Designing a helical minibinder against an MI domain-containing protein

The target is an MI domain-containing protein from Pentapetalae, possibly a single domain of it: MNFSNRDLRNPNRPLAASPARGQTSGFTQNTPPERGWSEERLQEMSMASIREFYSARDEKEVALCIKDLNSQSFHPTMIALWVTDSFERKDMERHLLAKLLVNLARSHDGVLSQEQLVKGFESVLSTLEDVVNDAPKAAEFLGHIFAKIIVENVVTLNEIGRLIYDGGEEPGRLLETGLAADVLGSTLGVINTEKGETVLNEIRASSSLRLEDFRPPHSNKSSILEKFI

The starting binder has 78 residues: SRLLRLERLVQRQIAKLQAKIAGLIREYNEAKRAGDEALAEKLKAKIEFVIKNLQKLQEELRRVRREIREAMRRGGLA

The site is largely acidic. Target helices supply Glu129, Asp130, Val132, Asn133, Asp134, Arg173 and Glu176, and loops add Pro136, Glu169, Glu170, His218 and Lys221. The binder meets it with two helices, the first through residues such as Arg12, Lys16 and Lys20, the second through Phe49, Asn53, Glu60 and their neighbors. Throughout, residues numbered above 100 belong to the target and the rest to the binder. None of these binders has been made or assayed, so every structure and outcome is a prediction.

Trial 1. E60K with R63Y is expected to hurt badly. In the starting design, Glu60 on the second helix forms a salt bridge with Arg173, though it also lies near Glu176, and Arg63 rests against His218 and hydrogen-bonds to it. The variant cannot be placed reliably on the target. A lysine facing Arg173 would turn attraction into repulsion, but the tyrosine may share the blame. The starting design remains the current lead.

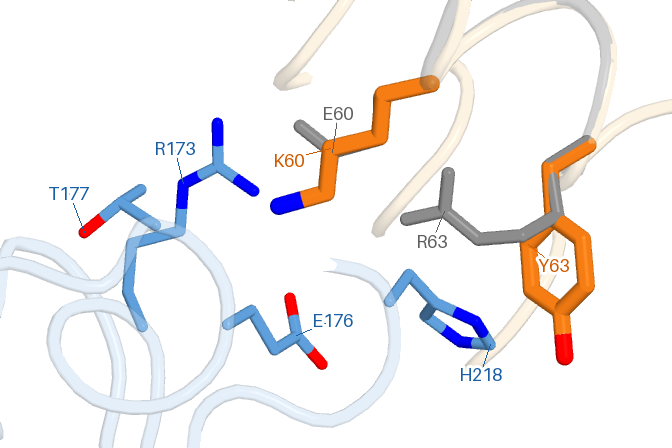
E60K and R63Y laid onto the earlier design's pose near Arg173, Glu176, Thr177 and His218, with old side chains gray, new ones orange and target residues blue. Here and below, any dashes link polar atoms that lie close in one sampled model; the text goes by what most predictions agree on, which may be fewer bonds.

Trial 2. Q13R and A45D together are expected to help. Gln13, on the first helix, lies against Glu129 and hydrogen-bonds to Glu169. Arginine keeps the Glu129 contact and forms salt bridges with both glutamates, which plausibly outweighs its proximity to Arg173. Position 45 makes no lasting contact as either residue, so the arginine is the likelier contributor, though it is not tested alone. Elsewhere, Lys46 settles against Asp134 and Arg63 loses its hydrogen bond. Both replacements are carried forward.

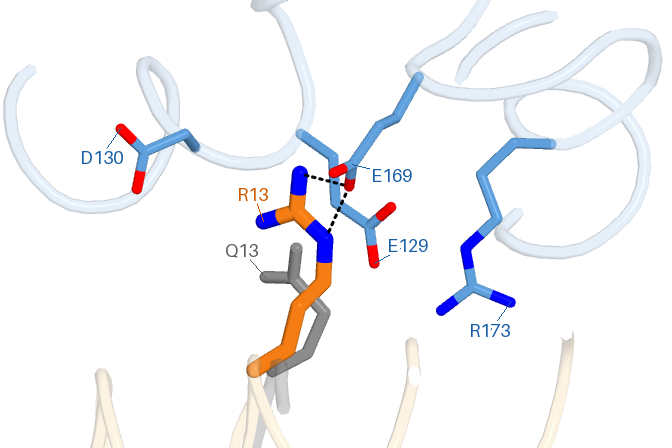
Q13R with target residues Glu129, Asp130, Glu169 and Arg173.

Trial 3. The pair L6K and R8A, early in the first helix, is also expected to help. Leu6 grazes Arg173, whereas lysine grazes Glu176, and position 8 stays out of the interface. Arg13 shifts its packing from Glu129 to Arg173 and adds a salt bridge to Glu170. Against that, Leu9 loosens from Glu170 and Arg173, and Lys52 approaches the like-charged Lys221. A lysine near Glu176 seems reasonable, but these mixed changes do not clearly explain the gain. This variant becomes the current lead.

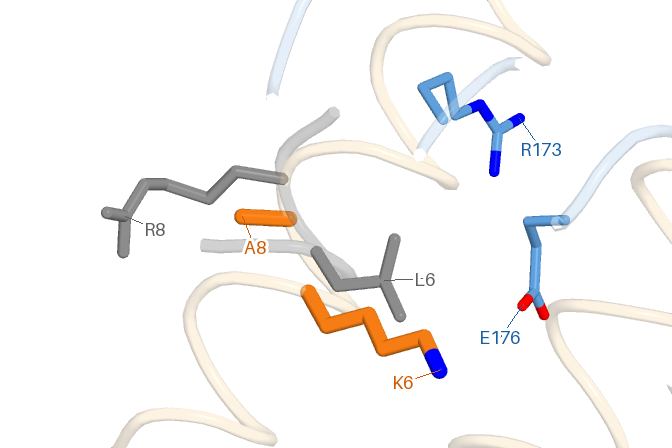
L6K and R8A, with the target's Arg173 and Glu176.

Trial 4. R12L plus L57V is expected to hurt considerably. Arg12 has a salt bridge to Glu169 that leucine cannot make, and the shorter valine gives up Leu57's light touch on Glu129 and Arg173. Neither new side chain engages the target, and either loss could matter. The current lead stays.

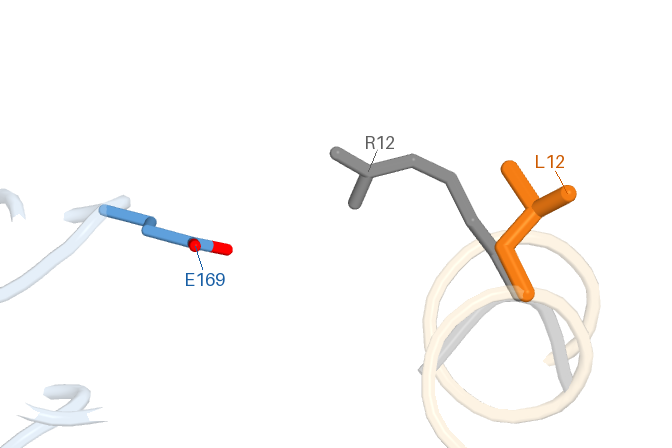
R12L and the target's Glu169.

Trial 5. Combining K20F with I68L is expected to hurt a great deal. Lys20 lies along Asn133 and pairs with Asp134. Phenylalanine touches both but has no charge to offer the aspartate. Since position 68 is away from the target before and after, trading a salt bridge for a ring against polar groups is the more likely cause. Neither replacement is kept.

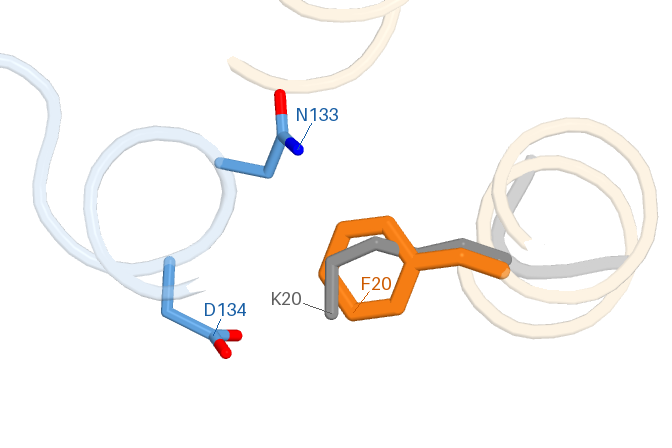
K20F beside Asn133 and Asp134 of the target.

Trial 6. L57Y and R63N are expected to hurt, though more moderately. Tyr57 reaches farther than leucine, lying against Glu129 and hydrogen-bonding to it, while Asn63 loses the arginine's contact with His218. The new hydrogen bond may not repay that loss, or the ring may carry a cost of its own. The pair is set aside.

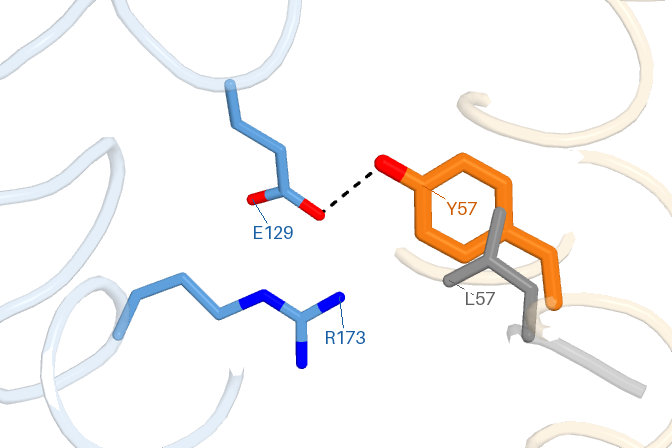
L57Y with target residues Glu129 and Arg173.

Trial 7. With F49L and L57D, the change is expected to hurt severely. Phe49 sits against Pro136 in the current lead, and Leu57 skims Glu129 and Arg173. No dependable binding arrangement emerges for the variant. Leucine probably covers the proline less well than a flat ring does, and aspartate would bring negative charge toward Glu129. The current lead is unchanged.

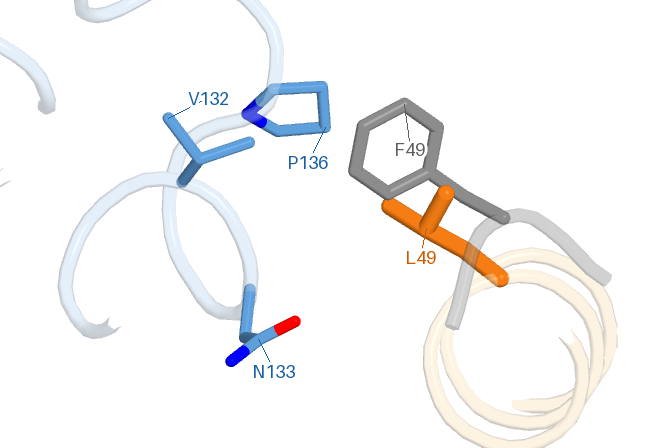
F49L near the target's Val132, Asn133 and Pro136.

Trial 8. K6A with R63D is expected to hurt substantially. Alanine loses the faint contact with Glu176, and aspartate loses His218. Arg13 moves from Glu170 and Arg173 toward Glu129 and Asp130, and Leu9 regains Glu170. Removing positive charges and adding a negative one in the neighborhood of Glu176 is a plausible reason for the decline. Both replacements are dropped.

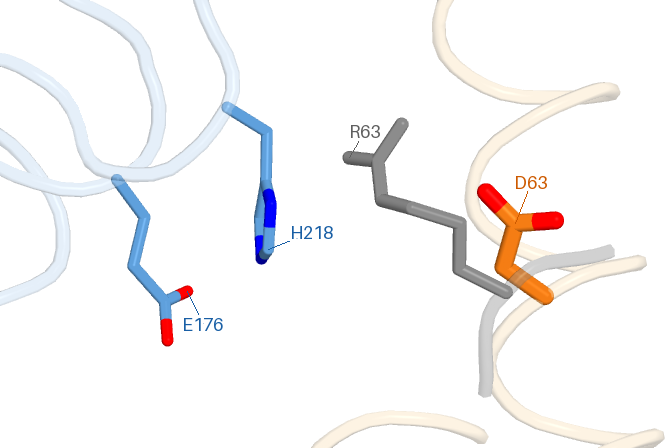
R63D with Glu176 and His218 of the target.

Trial 9. The replacements R13S and N53L are expected to hurt heavily. Arg13 bridges to Glu129, Glu169 and Glu170, and Asn53 hydrogen-bonds to Asn133. The variant's position on the target is uncertain, so its contacts cannot be read. Serine is short and neutral, and the leucine side chain cannot hydrogen-bond, so each helix probably loses a polar anchor. The current lead stands.

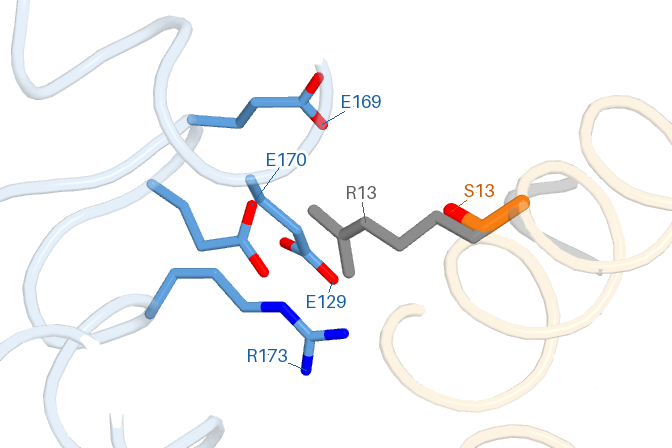
R13S laid onto the earlier design's pose, among Glu129, Glu169, Glu170 and Arg173.

Trial 10. F49M together with N53H is expected to hurt. Met49 keeps Pro136 and adds Asn133, while His53 preserves the hydrogen bond to Asn133 and also meets Val132. On the first helix, Lys6 pairs with Glu176 and Leu9 takes over from Arg13 against Glu170 and Arg173. The contacts look no poorer and do not account for the result. The variant is not retained.

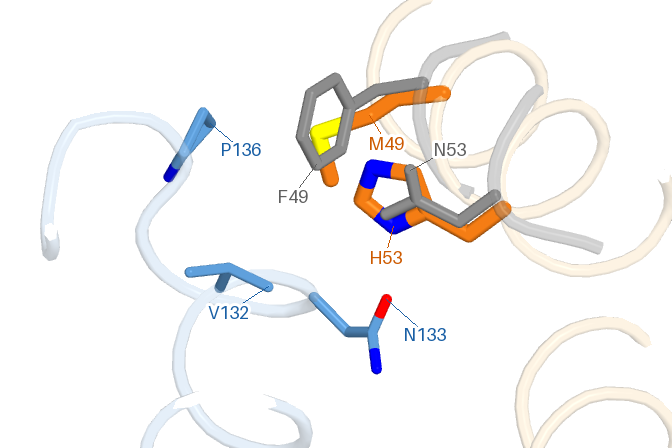
F49M and N53H with target residues Val132, Asn133 and Pro136.

Trial 11. K16R and V50T are expected to hurt markedly. Lys16 pairs with Asp130, but arginine turns to Glu169, and Arg12 loses its own bridge to that glutamate. Thr50 only brushes Asn133, where valine sits snugly. Lys6 gains a bridge to Glu176 and Phe49 reaches Asn133, without making up the difference. Keeping the charge at 16 evidently need not keep the partner, although the threonine could also be responsible. Neither goes forward.

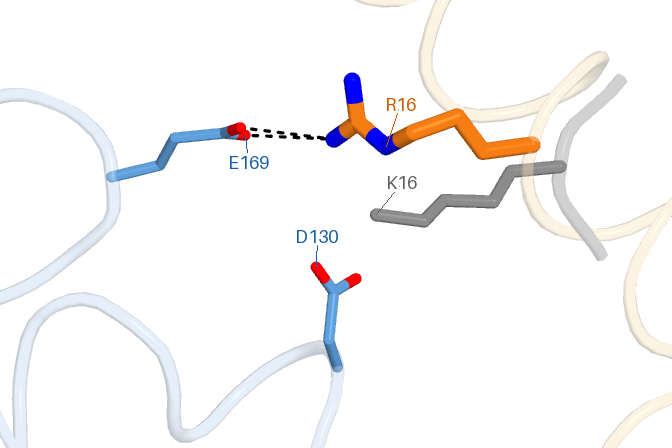
K16R with the target's Asp130 and Glu169.

Trial 12. Pairing F49S with E60H is expected to hurt sharply. These second-helix replacements remove the ring that covers Pro136 and the carboxylate that pairs with Arg173, and the variant has no well-defined placement. Serine is probably too small for the first job, and histidine lacks the negative charge for the second. The current lead holds.

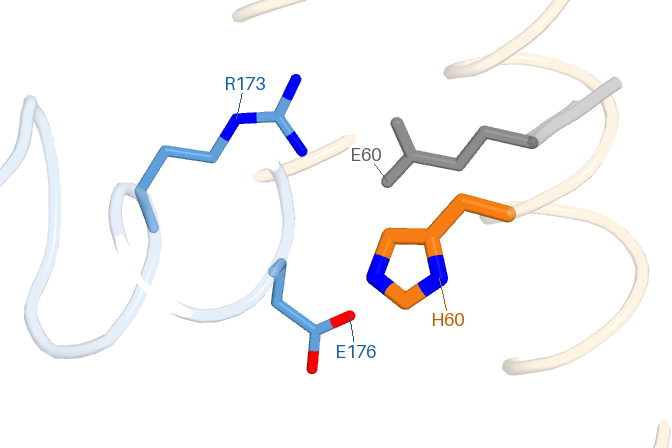
E60H near Arg173 and Glu176 of the target.

Trial 13. L17S with E60Y is expected to hurt greatly. Ser17 grazes Asn133 much as leucine does. Tyr60 lies against Arg173, but the salt bridge is gone. Arg13 swings from Glu170 and Arg173 toward Glu129 and Asp130, and Lys16 draws closer to Asp130. The result suggests that a ring is a poor substitute for the charge pair, though serine may also weaken the first helix. Both are discarded.

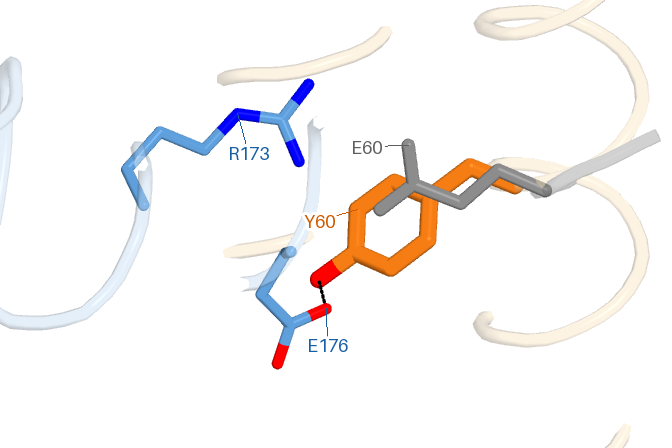
E60Y with target residues Arg173 and Glu176.

Trial 14. L57K and E60L are expected to hurt by a wide margin. The modelled complex is too uncertain to show new contacts. Leucine would remove the repulsion from Glu176 but also the bridge to Arg173, and lysine at 57, though near Glu129, would be near Arg173 too. Like the earlier variants at 60, this one points to a need for the acid, without isolating it. The current lead is kept.

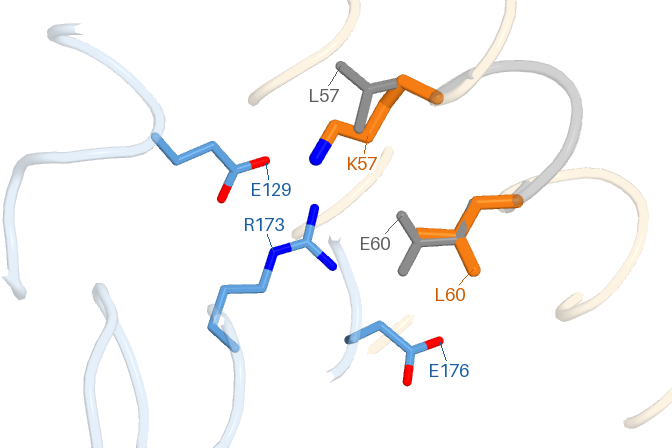
L57K and E60L laid onto the earlier design's pose, with Glu129, Arg173 and Glu176.

Trial 15. K46R plus V50T is expected to hurt strongly. Lys46 has only a glancing contact with Asn133 and Asp134, while arginine lies against Asp134 and forms a salt bridge, an apparent improvement. Thr50 again eases away from Asn133. Its presence in both this decline and trial 11 casts suspicion on the threonine, which is more polar than valine. The pair is not adopted.

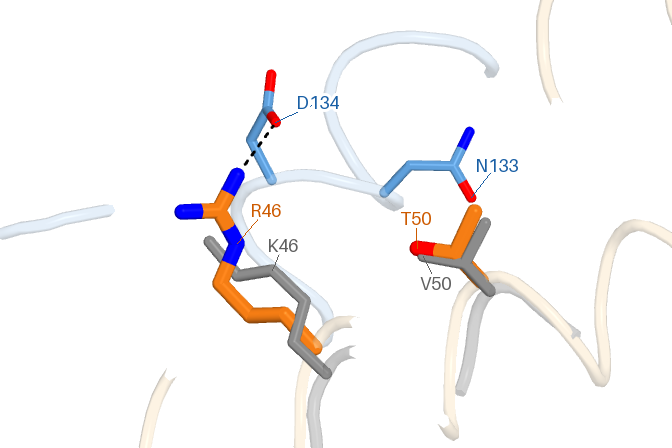
K46R and V50T beside the target's Asn133 and Asp134.

Trial 16. R13Y with R63N is expected to hurt a lot. Tyr13 lies against Glu129 and hydrogen-bonds to Glu169, much like the original glutamine, but arginine's salt bridges disappear. Asn63 again loses His218, while Leu9 gains Arg173. Together with trials 2 and 9, this suggests that the acidic cluster prefers a positive charge at 13. The current lead remains.

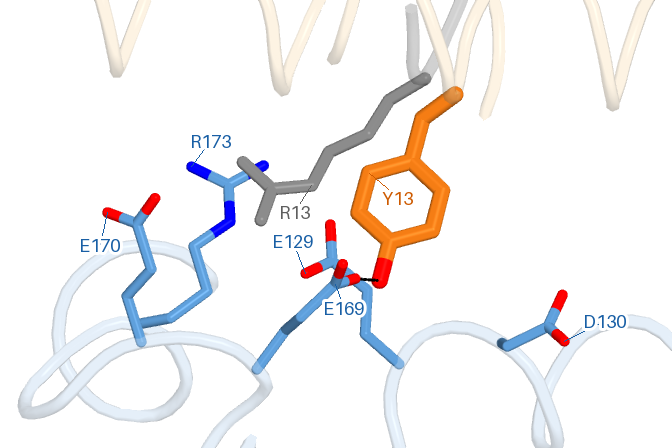
R13Y among target residues Glu129, Asp130, Glu169, Glu170 and Arg173.

Trial 17. L9F and L17V are expected to help. Leu9 only skims Glu170, whereas phenylalanine spreads across Glu169, Glu170 and Arg173, plausibly against the nonpolar stems of their side chains. Val17 grazes Asn133 as leucine does, making the ring the likelier source of the gain. Arg13 leaves Glu170 and Arg173 to lie against Glu129 and bridge to Asp130. Arg12 loses its bridge to Glu169, so that bridge appears dispensable here. Both replacements are kept.

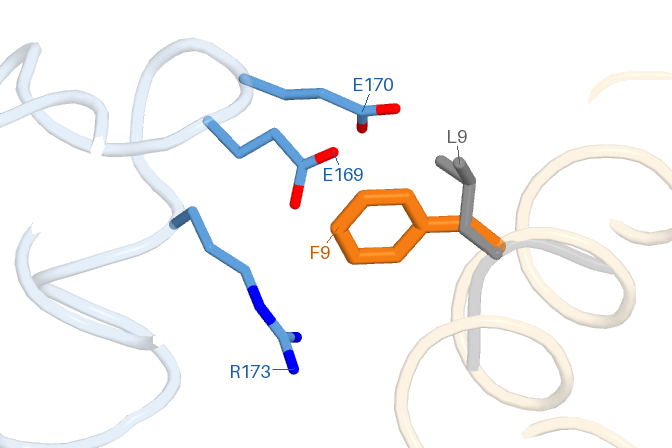
L9F with the target's Glu169, Glu170 and Arg173.

The best design overall is that of trial 17, carrying L6K, R8A, L9F, Q13R, L17V and A45D. It is predicted to bind far better than the start, with a confidently modelled interface. Its sequence is: SRLLRKEAFVQRRIAKVQAKIAGLIREYNEAKRAGDEALAEKLKDKIEFVIKNLQKLQEELRRVRREIREAMRRGGLA

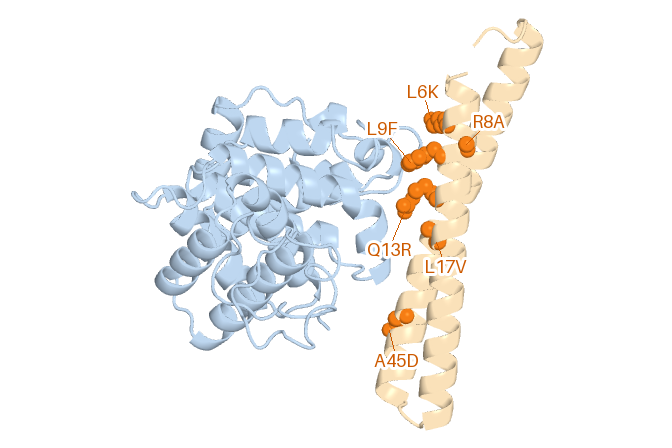
The whole final complex, with the target pale blue, the binder pale orange and side chains that differ from the start as orange spheres.

Because the replacements all come in pairs, preferences at single positions are inferences. On the first helix, the predictions favor an aromatic ring at 9 over Glu169, Glu170 and Arg173, and arginine at 13 to bridge Glu129, Asp130 and Glu169. Lysines at 16 and 20 suit Asp130 and Asp134. On the second helix, they favor Lys46 hydrogen-bonding to the backbone of Asp134, Phe49 against Val132 and Pro136, and Val50 and Asn53 at Asn133. Farther along, Glu60 pairs with Arg173, while Arg63 rests on His218 and, in the final design, bridges to Glu176.

The predictions argue against neutral residues at 13 or 20, loss of the acid at 60, loss of the arginine at 63, smaller or nonaromatic side chains at 49, and threonine at 50. No variant that replaces Leu57 improves on the current lead. They favor matching each charged patch with the opposite charge, including the basic Arg173 within this acidic site, and adding bulk where it does not sacrifice those pairings at 13, 16, 20 and 60.